A surface that sets oily side chains beside acidic and basic ones poses a double problem for a binder, which must cover the nonpolar groups without stranding a charge or crowding it against its like. The site considered here, a mixture of helices and loops on a dUTPase from Tissierellales, was such a surface, and the binder was a nanobody of 114 residues. All structures and binding effects were computed, not measured, and may be mistaken.

Target sequence: MNLEKLYKMQSELDNYIIKNRNITISEAELLDKTILALLVEVGELANATRCFKHWSTKGPESKERLLEELADIWHFYLSIGNQTGKRFETITIISMEKVVEVIQKNESCFNLNRNELIVKTLLEIYGNITENKYESTGKAIRVIGWLLDFTDEEVEQAYVKKHEENYRRQAEGY

Starting nanobody: QVQLVESGGGLVQVGGSLRLSCVVSGSDFEKDDVGWYRQAPGKRREMVADITRLLFLAYAGSVKGRFTISRDNAKKTSYLQMNNVKPEDTGVYYCRLEGEDNYWGQGTQVTVSS

Predicted complex (target, then binder):
């Protein structure tokens, strides 16, 4: 994922919305609303995964739906970075095989299947957002994409598609 | 008061190995991500390796396959195993604890010589 490109795209959209709608709320209020929107979108992704619905036999929603919700998460996450001056740098994540090996050596405290990892990673995202851990939030968002079997390219493409839709909606008065 | 103390730095020959340690006190270490960073002379501090509290690993491309990060939550310690070291690995290595605040150690010097 080319994060420098995505931060720039997000800044352009956010500035367009502010100008186009004559938004006059304080910077602090705008940040609070953006953080709340991020929390909502994490919940939408959780709903789409259905990972917490142990009473149901239904699987997750479509790959397209999951990518759309993940793209919405990235939009608000990048916006928060632009508003605060914080940045998430890209890091290479080692394969799950290496993660399992380290876990076993480090006490076996995480003998979790994929669904359990999805639940815990989503909980980590919520905790990181509320604790203002910007970089840790970005790490966990990228991890959730990987756990859902998305490539960085797929996530970037979903972001770009959603970004174009958001511009179009603003231009049409949405 | 949160303190991070790195140790294990020193002089190492090209192709050799070195193990760095970071002992953390004054925090709930197990709740936070731990990272190793390095700074070569005249360069910016760069991430080398990171291990999250859920034990997801990340490495800089320049060290992948040669370095291994680990953590021992019972000892509140992170390790960086450096294998097959290269001259470009020379620098000051810093431990970082990423919690609500970011905490840094004082650094430990690693010098790779031929």
């Amino acid at each position: 994922m080319n994060l420098e490109k995505l931060y720039k795209m997000q800044s352009e959209l956010d500035n367009y919305i502010i100008k186009n709608r004559n938004i006059t709320i304080s910077e602090a209020e705008l940040l609070d609303k953006t953080i709340l929107a991020l929390l909502v979108e994490v919940g939408e992704l959780a709903n789409a995964t259905r990972c917490f619905k142990h009473w149901s036999t239904k699987g997750p929603e479509s790959k397209e739906r999951l990518l759309e919700e993940l793209a919405d998460i990235w939009h608000f996450y990048l916006s928060i970075g632009n508003q605060t001056g914080k940045r998430f740098e890209t890091i290479t994540i080692i394969s799950m095989e290496k993660v399992v090996e380290v876990i076993q050596k480090n006490e076996s405290c995480f003998n979790l299947n994929r669904n359990e990892l999805i639940v815990k990673t989503l909980l980590e995202i919520y905790g990181n957002i509320t604790e203002n851990k910007y970089e840790s939030t970005g790490k966990a968002i990228r991890v959730i994409g990987w756990l859902l079997d998305f490539t960085d390219e797929e996530v970037e493409q979903a972001y770009v598609k959603k970004h174009e839709e958001n511009y179009r909606r603003q231009a049409e008065g949405y | 008061q949160v303190q991070l103390v790195e140790s294990g730095g020193g002089l190492v020959q090209v192709g050799g190995s070195l193990r760095l340690s970071c002992v953390v006190s004054g925090s709930d270490f197990e709740k936070d991500d731990v990272g190793w960073y390095r700074q070569a002379p005249g360069k910016r501090r760069e991430m080398v390796a990171d291990i999250t509290r859920l034990l997801f690993l990340a490495y800089a491309g320049s060290v992948k396959g040669r370095f291994t990060i680990s953590r021992d939550n019972a000892k509140k310690t992170s390790y960086l195993q450096m294998n097959n070291v290269k001259p470009e690995d020379t620098g000051v290595y810093y431990c970082r604890l990423e919690g609500e605040d970011n905490y840094w150690g004082q650094g430990t010097q690693v010098t790779v010589s031929s």

Residues were numbered sequentially along each chain, not by an antibody scheme. In the starting model, the binder's CDR2 residues 54 to 58 lay against largely nonpolar target side chains. Its D33 (CDR1), D50 (CDR2) and E98 (CDR3) formed salt bridges with target K139, while its D32 paired with target K133 and its R96 with target E135. Each step mutated the best design so far, called the reference, and was compared with it.

In step 1, D50Y left the nanobody a weaker predicted binder. The aspartate had paired with target K139, and tyrosine replaced its compact negative charge with a bulky neutral ring. The variant could not be placed reliably on the target, so blaming the lost salt bridge was only an inference.

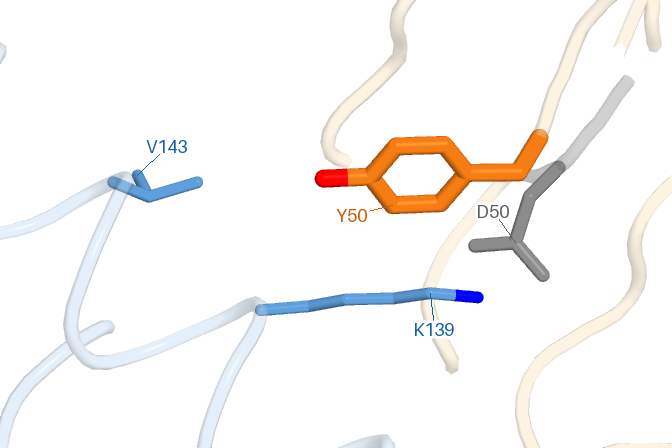
Binder mutation D50Y near target K139 and V143, with the old side chain gray, the new one orange and target residues blue. The close-ups each come from a single predicted structure, whose polar contacts are dashed; some don't hold up in repeat predictions, and the text doesn't count them.

In step 2, the L54E/L57F/E100M variant was predicted to perform far worse than the reference. Binder L54 had rested against target F110, K120 and E124, and L57 against V102, while E100 in CDR3 hardly reached the target. No dependable pose emerged. A carboxylate beside target E124 was a plausible liability, but the three mutations could not be separated.

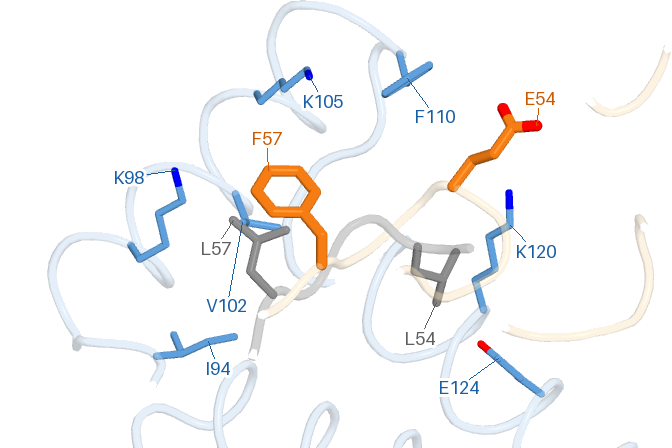
Binder mutations L57F and L54E with target V102, F110, K120 and E124.

In step 3, computation placed R53Q/L55G/R96K above the reference. Binder R53 had only grazed target F110 and E124, whereas glutamine packed against E124 and hydrogen-bonded to both E124 and N128. Glycine at 55 gave up the leucine's packing on target I103 and F110, and lysine at 96 preserved the salt bridge to E135. Binder D33 also settled against target K139. The new polar contacts may have outweighed the lost packing, and all three mutations were carried forward.

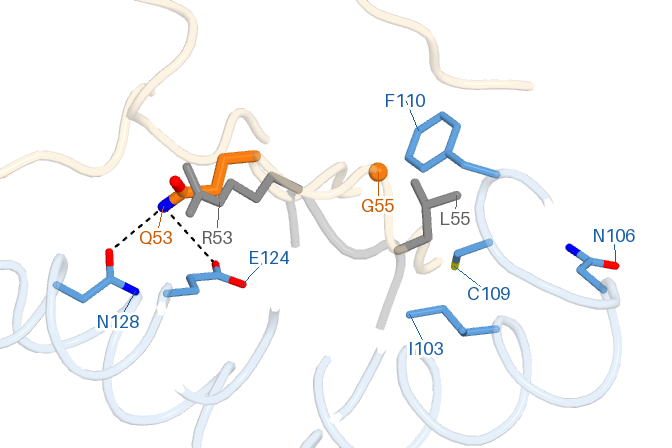
Binder mutations R53Q and L55G with target I103, F110, E124 and N128.

Step 4 modeled L54E/Y59R/E100V, which appeared to impair binding severely. In the new reference, binder L54 lay against target K120, T121 and E124, Y59 had no consistent partner, and E100 hydrogen-bonded to N132 and, through its backbone, to K86. The variant found no convincing pose. L54E had now appeared in two heavy losses, which cast suspicion on an acid there without isolating it.

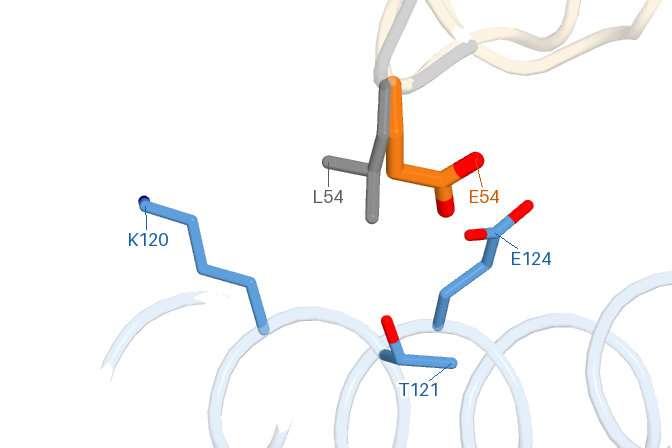
Binder mutation L54E, laid onto the earlier design's pose, with target K120, T121 and E124.

Step 5, A58F, brought a predicted gain in affinity. Alanine had made no steady contact in the reference, but the phenyl ring reached target I91, I93, K139, V143 and W146. These offered aliphatic groups, an indole and the hydrocarbon stem of a lysine, all suitable neighbors for an aromatic ring. Since the mutation came alone, the gain belonged to it, probably through burial of this nonpolar surface. F58 was retained.

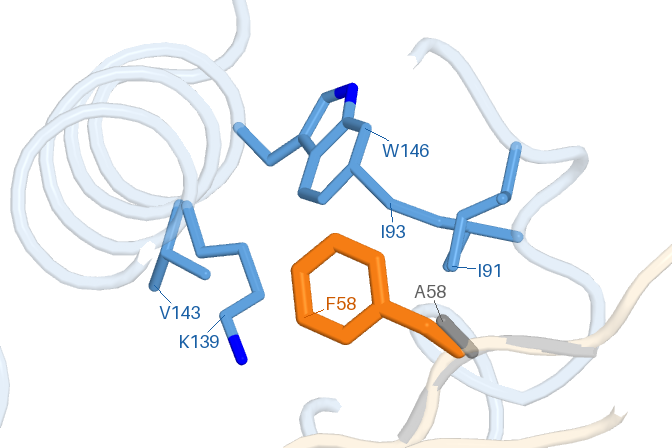
Binder mutation A58F, with the old binder laid onto the new pose, among target I91, I93, K139, V143 and W146.

In step 6, L57P/G99A/E100R made the nanobody a stronger predicted binder. Binder L57 had by then only brushed target I93, whereas proline packed against I94 and K98. Positions 99 and 100 remained marginal, near target K133 and E131. The pose also shifted: the backbone of binder L54 gained a hydrogen bond to target N106, F56 met V102, and F58 exchanged I93 for T92, while Q53 lost its hydrogen bond and L54 its packing with target E124. Proline may have helped by stiffening CDR2, though no mutation could be credited alone. All three entered the reference.

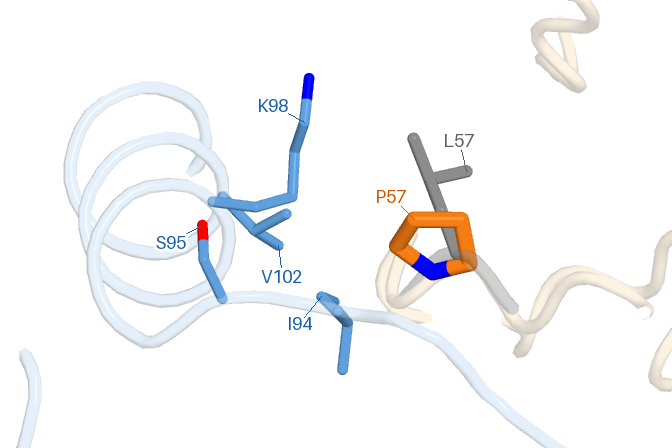
Binder mutation L57P with target I94, S95, K98 and V102.

In step 7, the D50S/F58V/R100H variant fared far worse than the reference in the prediction and could not be positioned with confidence. Binder D50 had paired with target K139, and F58 had spanned T92, K139, R142, V143 and W146, while R100 was peripheral. Serine lacked the charge and valine the reach, so two supports were probably weakened together.

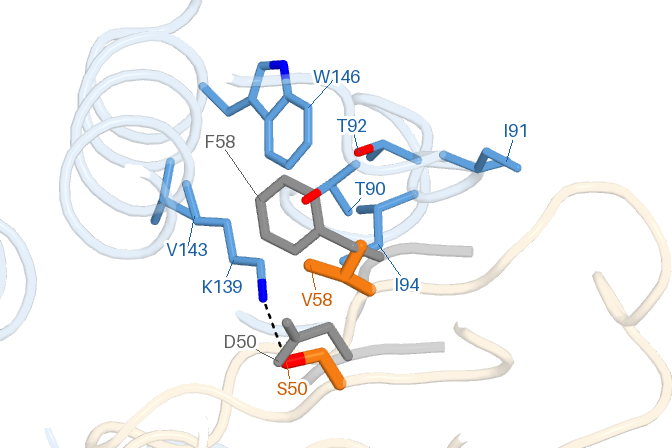
Binder mutations F58V and D50S with target T92, K139, V143 and W146.

In step 8, the calculation put Y59R/E98T/A99P far below the reference. Arginine at 59 gained a backbone hydrogen bond to target T92, and proline at 99 packed against K133. Threonine at 98, however, lost the glutamate's salt bridge to target K139 and hydrogen bond to S136. Binder D32 also lost its pairing with target K133, and D33 its bond to S136. The added contacts apparently could not repay the damage to this polar network.

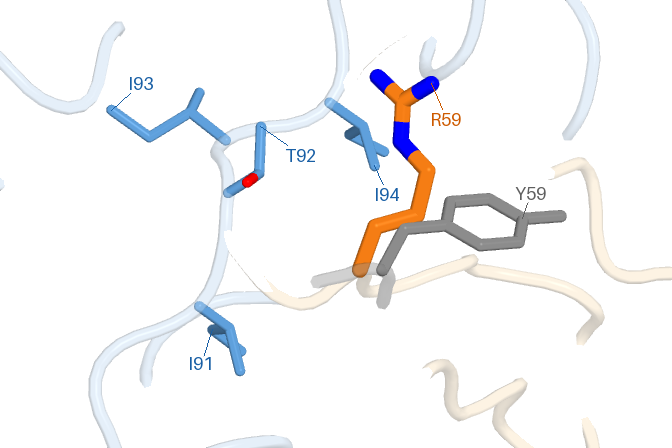
Binder mutation Y59R with target I91, T92, I93 and I94.

Step 9 examined D33N/T52D/F58Y, which appeared to weaken binding greatly in the model. Asparagine at 33 kept neither the salt bridge to target K139 nor the hydrogen bond to S136, and aspartate at 52 put a negative charge near target E124. Tyrosine at 58 hydrogen-bonded to the target's K139 backbone but no longer packed against R142 or V143. Any of the three could have contributed.

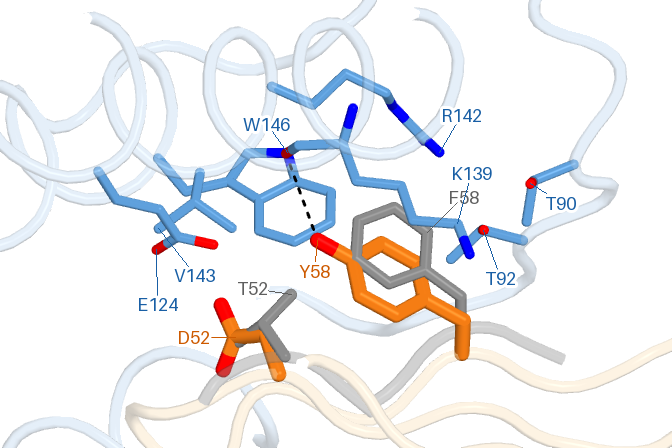
Binder mutations F58Y and T52D with target T92, E124, K139, V143 and W146.

Step 10, R100W, gave a predicted loss in affinity. The arginine had made only glancing contact with target E131 and K133, while tryptophan packed against E131, and binder E98 gained packing on S136. The contacts did not explain the loss, although a large hydrophobic ring may have been ill suited to this charged edge.

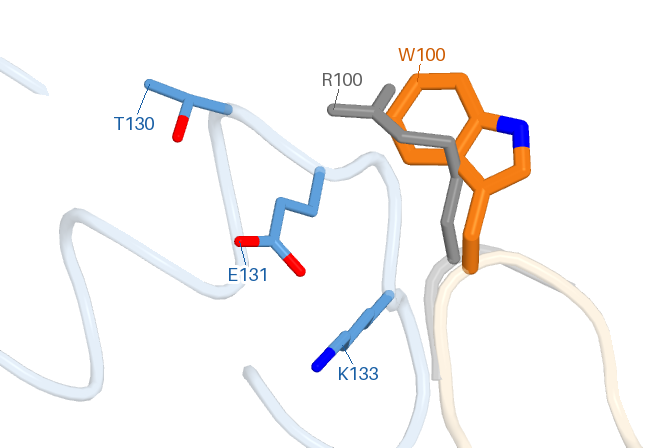
Binder mutation R100W with target T130, E131 and K133.

In step 11, Q53T/F56I/A99Q left a much weaker binder by prediction. Threonine at 53 hydrogen-bonded to target E124 and, through its backbone, to N106, and glutamine at 99 packed against K133. Isoleucine at 56 kept target V102 and V143 but traded L147 for I103. Elsewhere, binder K96 lost its salt bridge to target E135, F58 left T92, and K64 left I93. These more distant losses may have outweighed the local gains.

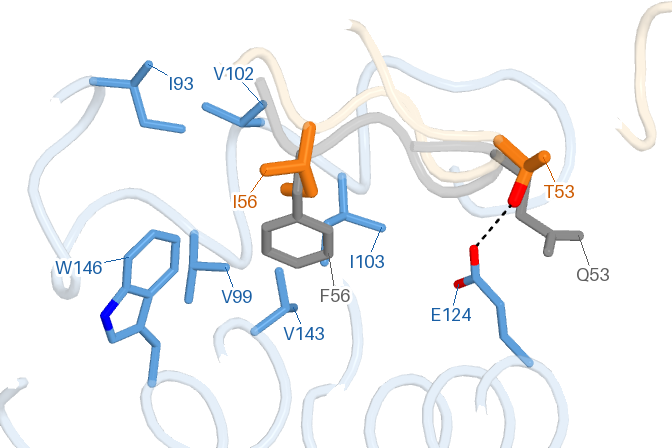
Binder mutations F56I and Q53T with target V102, I103, E124 and V143.

In step 12, the D33E variant was computed to perform far worse than the reference. Glutamate preserved the hydrogen bond to target S136 and the salt bridge to K139, but no longer packed against that lysine, and binder E98 lost its own bridge to it. One extra methylene seemed enough to disturb the arrangement of the acids around K139, even with the charge unchanged.

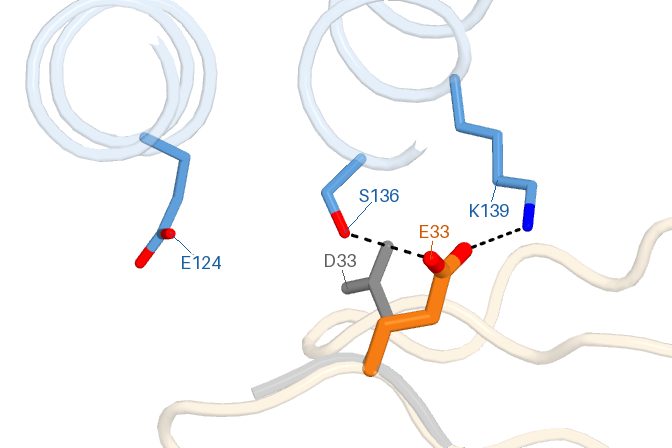
Binder mutation D33E with target E124, S136 and K139.

In step 13, modeling placed Q53R/L54F/F58N far below the reference. Arginine at 53 still lay against target E124, and phenylalanine at 54 kept the leucine's contacts while adding L112. Asparagine at 58 replaced the ring's broad packing with a hydrogen bond to target R142, and binder D33 lost its salt bridge to K139. Removal of the ring was a likely contributor, given step 5.

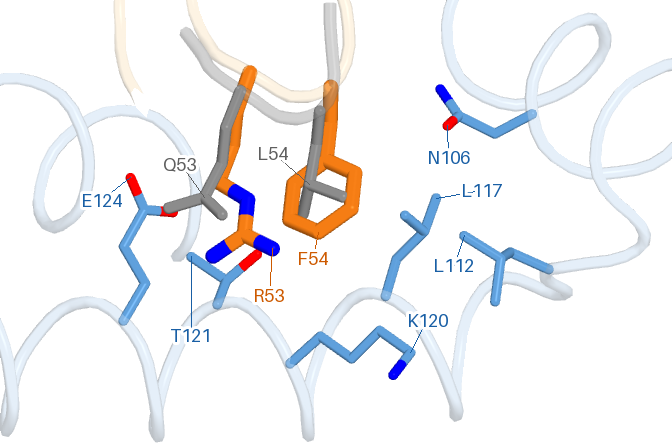
Binder mutations L54F and Q53R with target L112, L117, K120 and E124.

Step 14 modeled Y59F, which appeared to leave binding essentially unaffected. Both rings merely skirted the target loop around I91 and T92, so the hydroxyl seemed to contribute little. With no clear gain, the reference kept Y59.

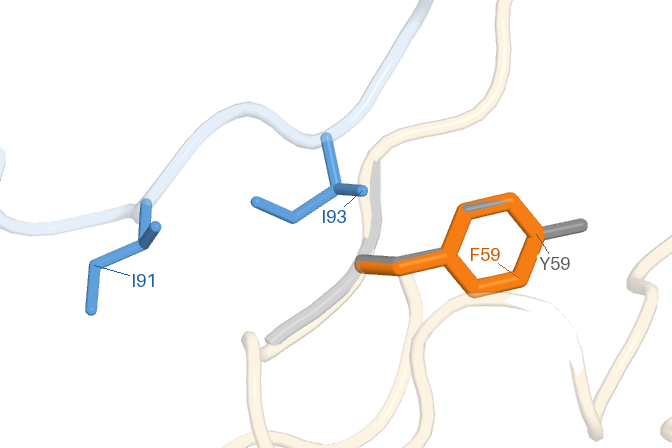
Binder mutation Y59F with target I91 and I93.

Step 15, F58R/E98D/A99I, produced a large predicted loss in affinity and no trustworthy pose. Arginine put a positive charge where binder F58 had lain against target K139 and R142, and aspartate shortened the side chain with which E98 had reached S136 and K139. Either could have been costly, while position 99 had offered little contact to lose.

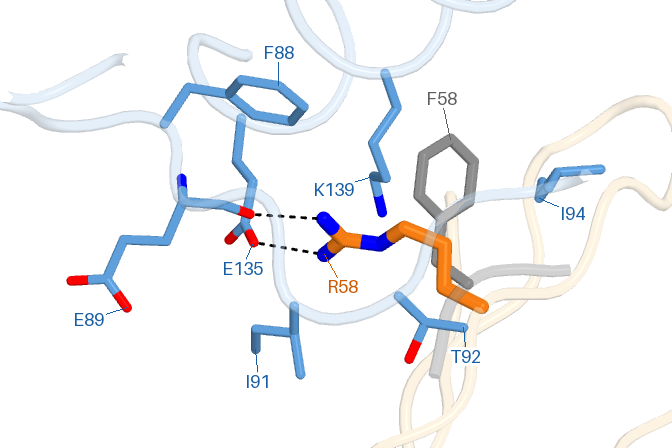
Binder mutation F58R with target I91, T92, E135 and K139.

In step 16, D33L left the nanobody a weaker predicted binder. Leucine packed against target S136 and K139 but could supply neither the hydrogen bond nor the salt bridge, and binder E98 again lost its bridge to K139. The penalty was smaller than for D33E, which suggested that fit, and not charge alone, governed this position.

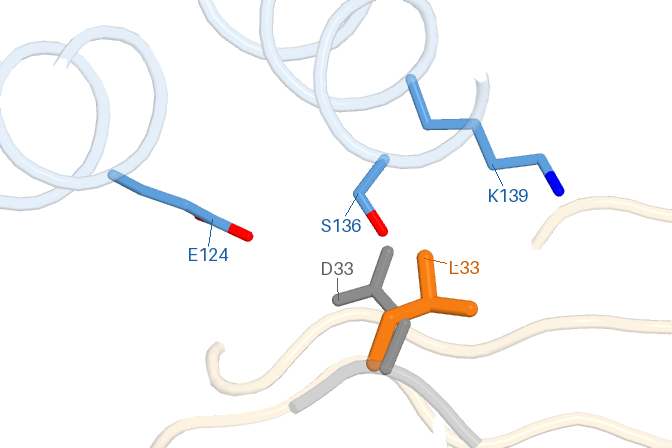
Binder mutation D33L with target E124, S136 and K139.

In step 17, the L54I/P57S/Y59W variant was expected to bind less well than the reference. Isoleucine at 54 lost the leucine's packing on target L117 and K120 and the backbone hydrogen bond to N106. Serine at 57 scarcely reached target I94, and tryptophan at 59 took over the proline's contacts with I94 and K98. Binder K64 also left target I93. The new ring apparently did not compensate for the looser fit elsewhere.

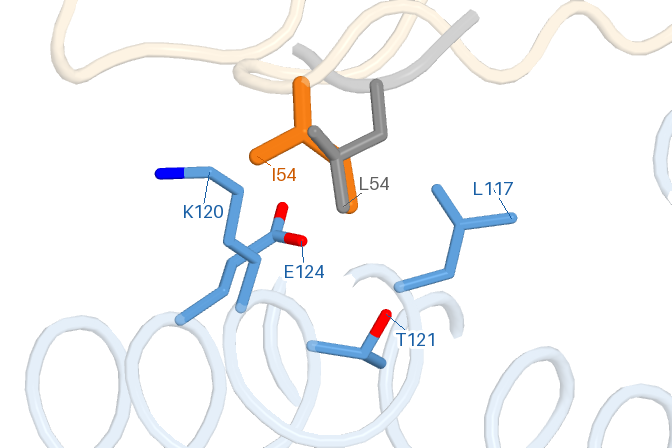
Binder mutation L54I with target L117, K120, T121 and E124.

In step 18, the prediction for Q53R fell below the reference. Arginine kept the packing on target E124 and added a salt bridge to it and a hydrogen bond to N128, but it also brought a positive charge close to target K133. That repulsion may have outweighed the new bonds. This isolated reversal supported the glutamine introduced in step 3.

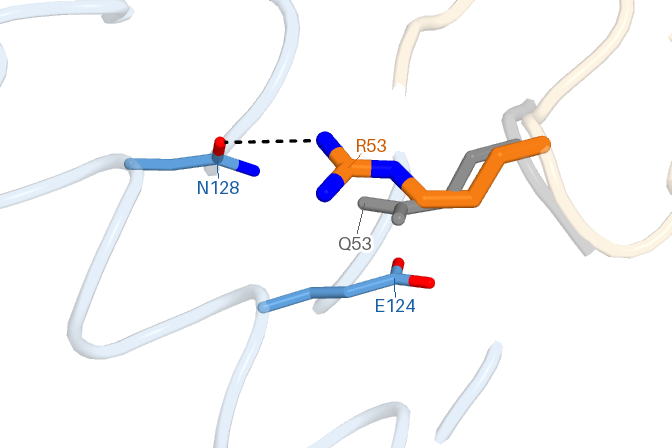
Binder mutation Q53R with target E124 and N128.

The best design was therefore the reference established in step 6, carrying R53Q/L55G/L57P/A58F/R96K/G99A/E100R. It was predicted to bind far better than the starting nanobody, and its interface was modeled with confidence.

Final nanobody: QVQLVESGGGLVQVGGSLRLSCVVSGSDFEKDDVGWYRQAPGKRREMVADITQLGFPFYAGSVKGRFTISRDNAKKTSYLQMNNVKPEDTGVYYCKLEARDNYWGQGTQVTVSS

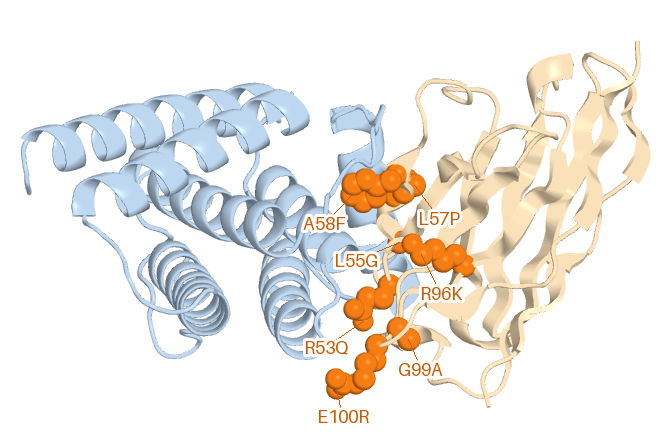
The whole final complex, with the target pale blue, the binder pale orange and the side chains that differ from the start shown as orange spheres.

Taken together, the predictions favored a binder that joined nonpolar packing to a closely fitted group of acids. The packing came mainly from CDR2: phenylalanine at 58 against target V143, W146 and their neighbors, phenylalanine at 56 on V102, V143 and L147, proline at 57 on I94 and K98, and leucine at 54 on L117 and K120. Of these, only F58 was supported by a single mutation. Framework residues M47 and K64 extended the contact to target T90 and I93.

The acids were binder D33, D50 and E98, all paired with target K139, with D33 and E98 also bonded to S136. The short aspartate was preferred at 33, even over glutamate. Binder D32 and K96 supplied complementary charges for target K133 and E135, neutral glutamine was preferred to arginine at 53, and position 59 accepted either tyrosine or phenylalanine.

The predictions argued against removing or resizing the acids around target K139 and against tryptophan at binder position 100. On the weaker evidence of combined mutations, they also disfavored adding acids near target E124 and putting a small, polar or charged side chain at binder position 58. New contacts at the margins were generally a poor exchange for disturbing either the aromatic packing or the acid cluster.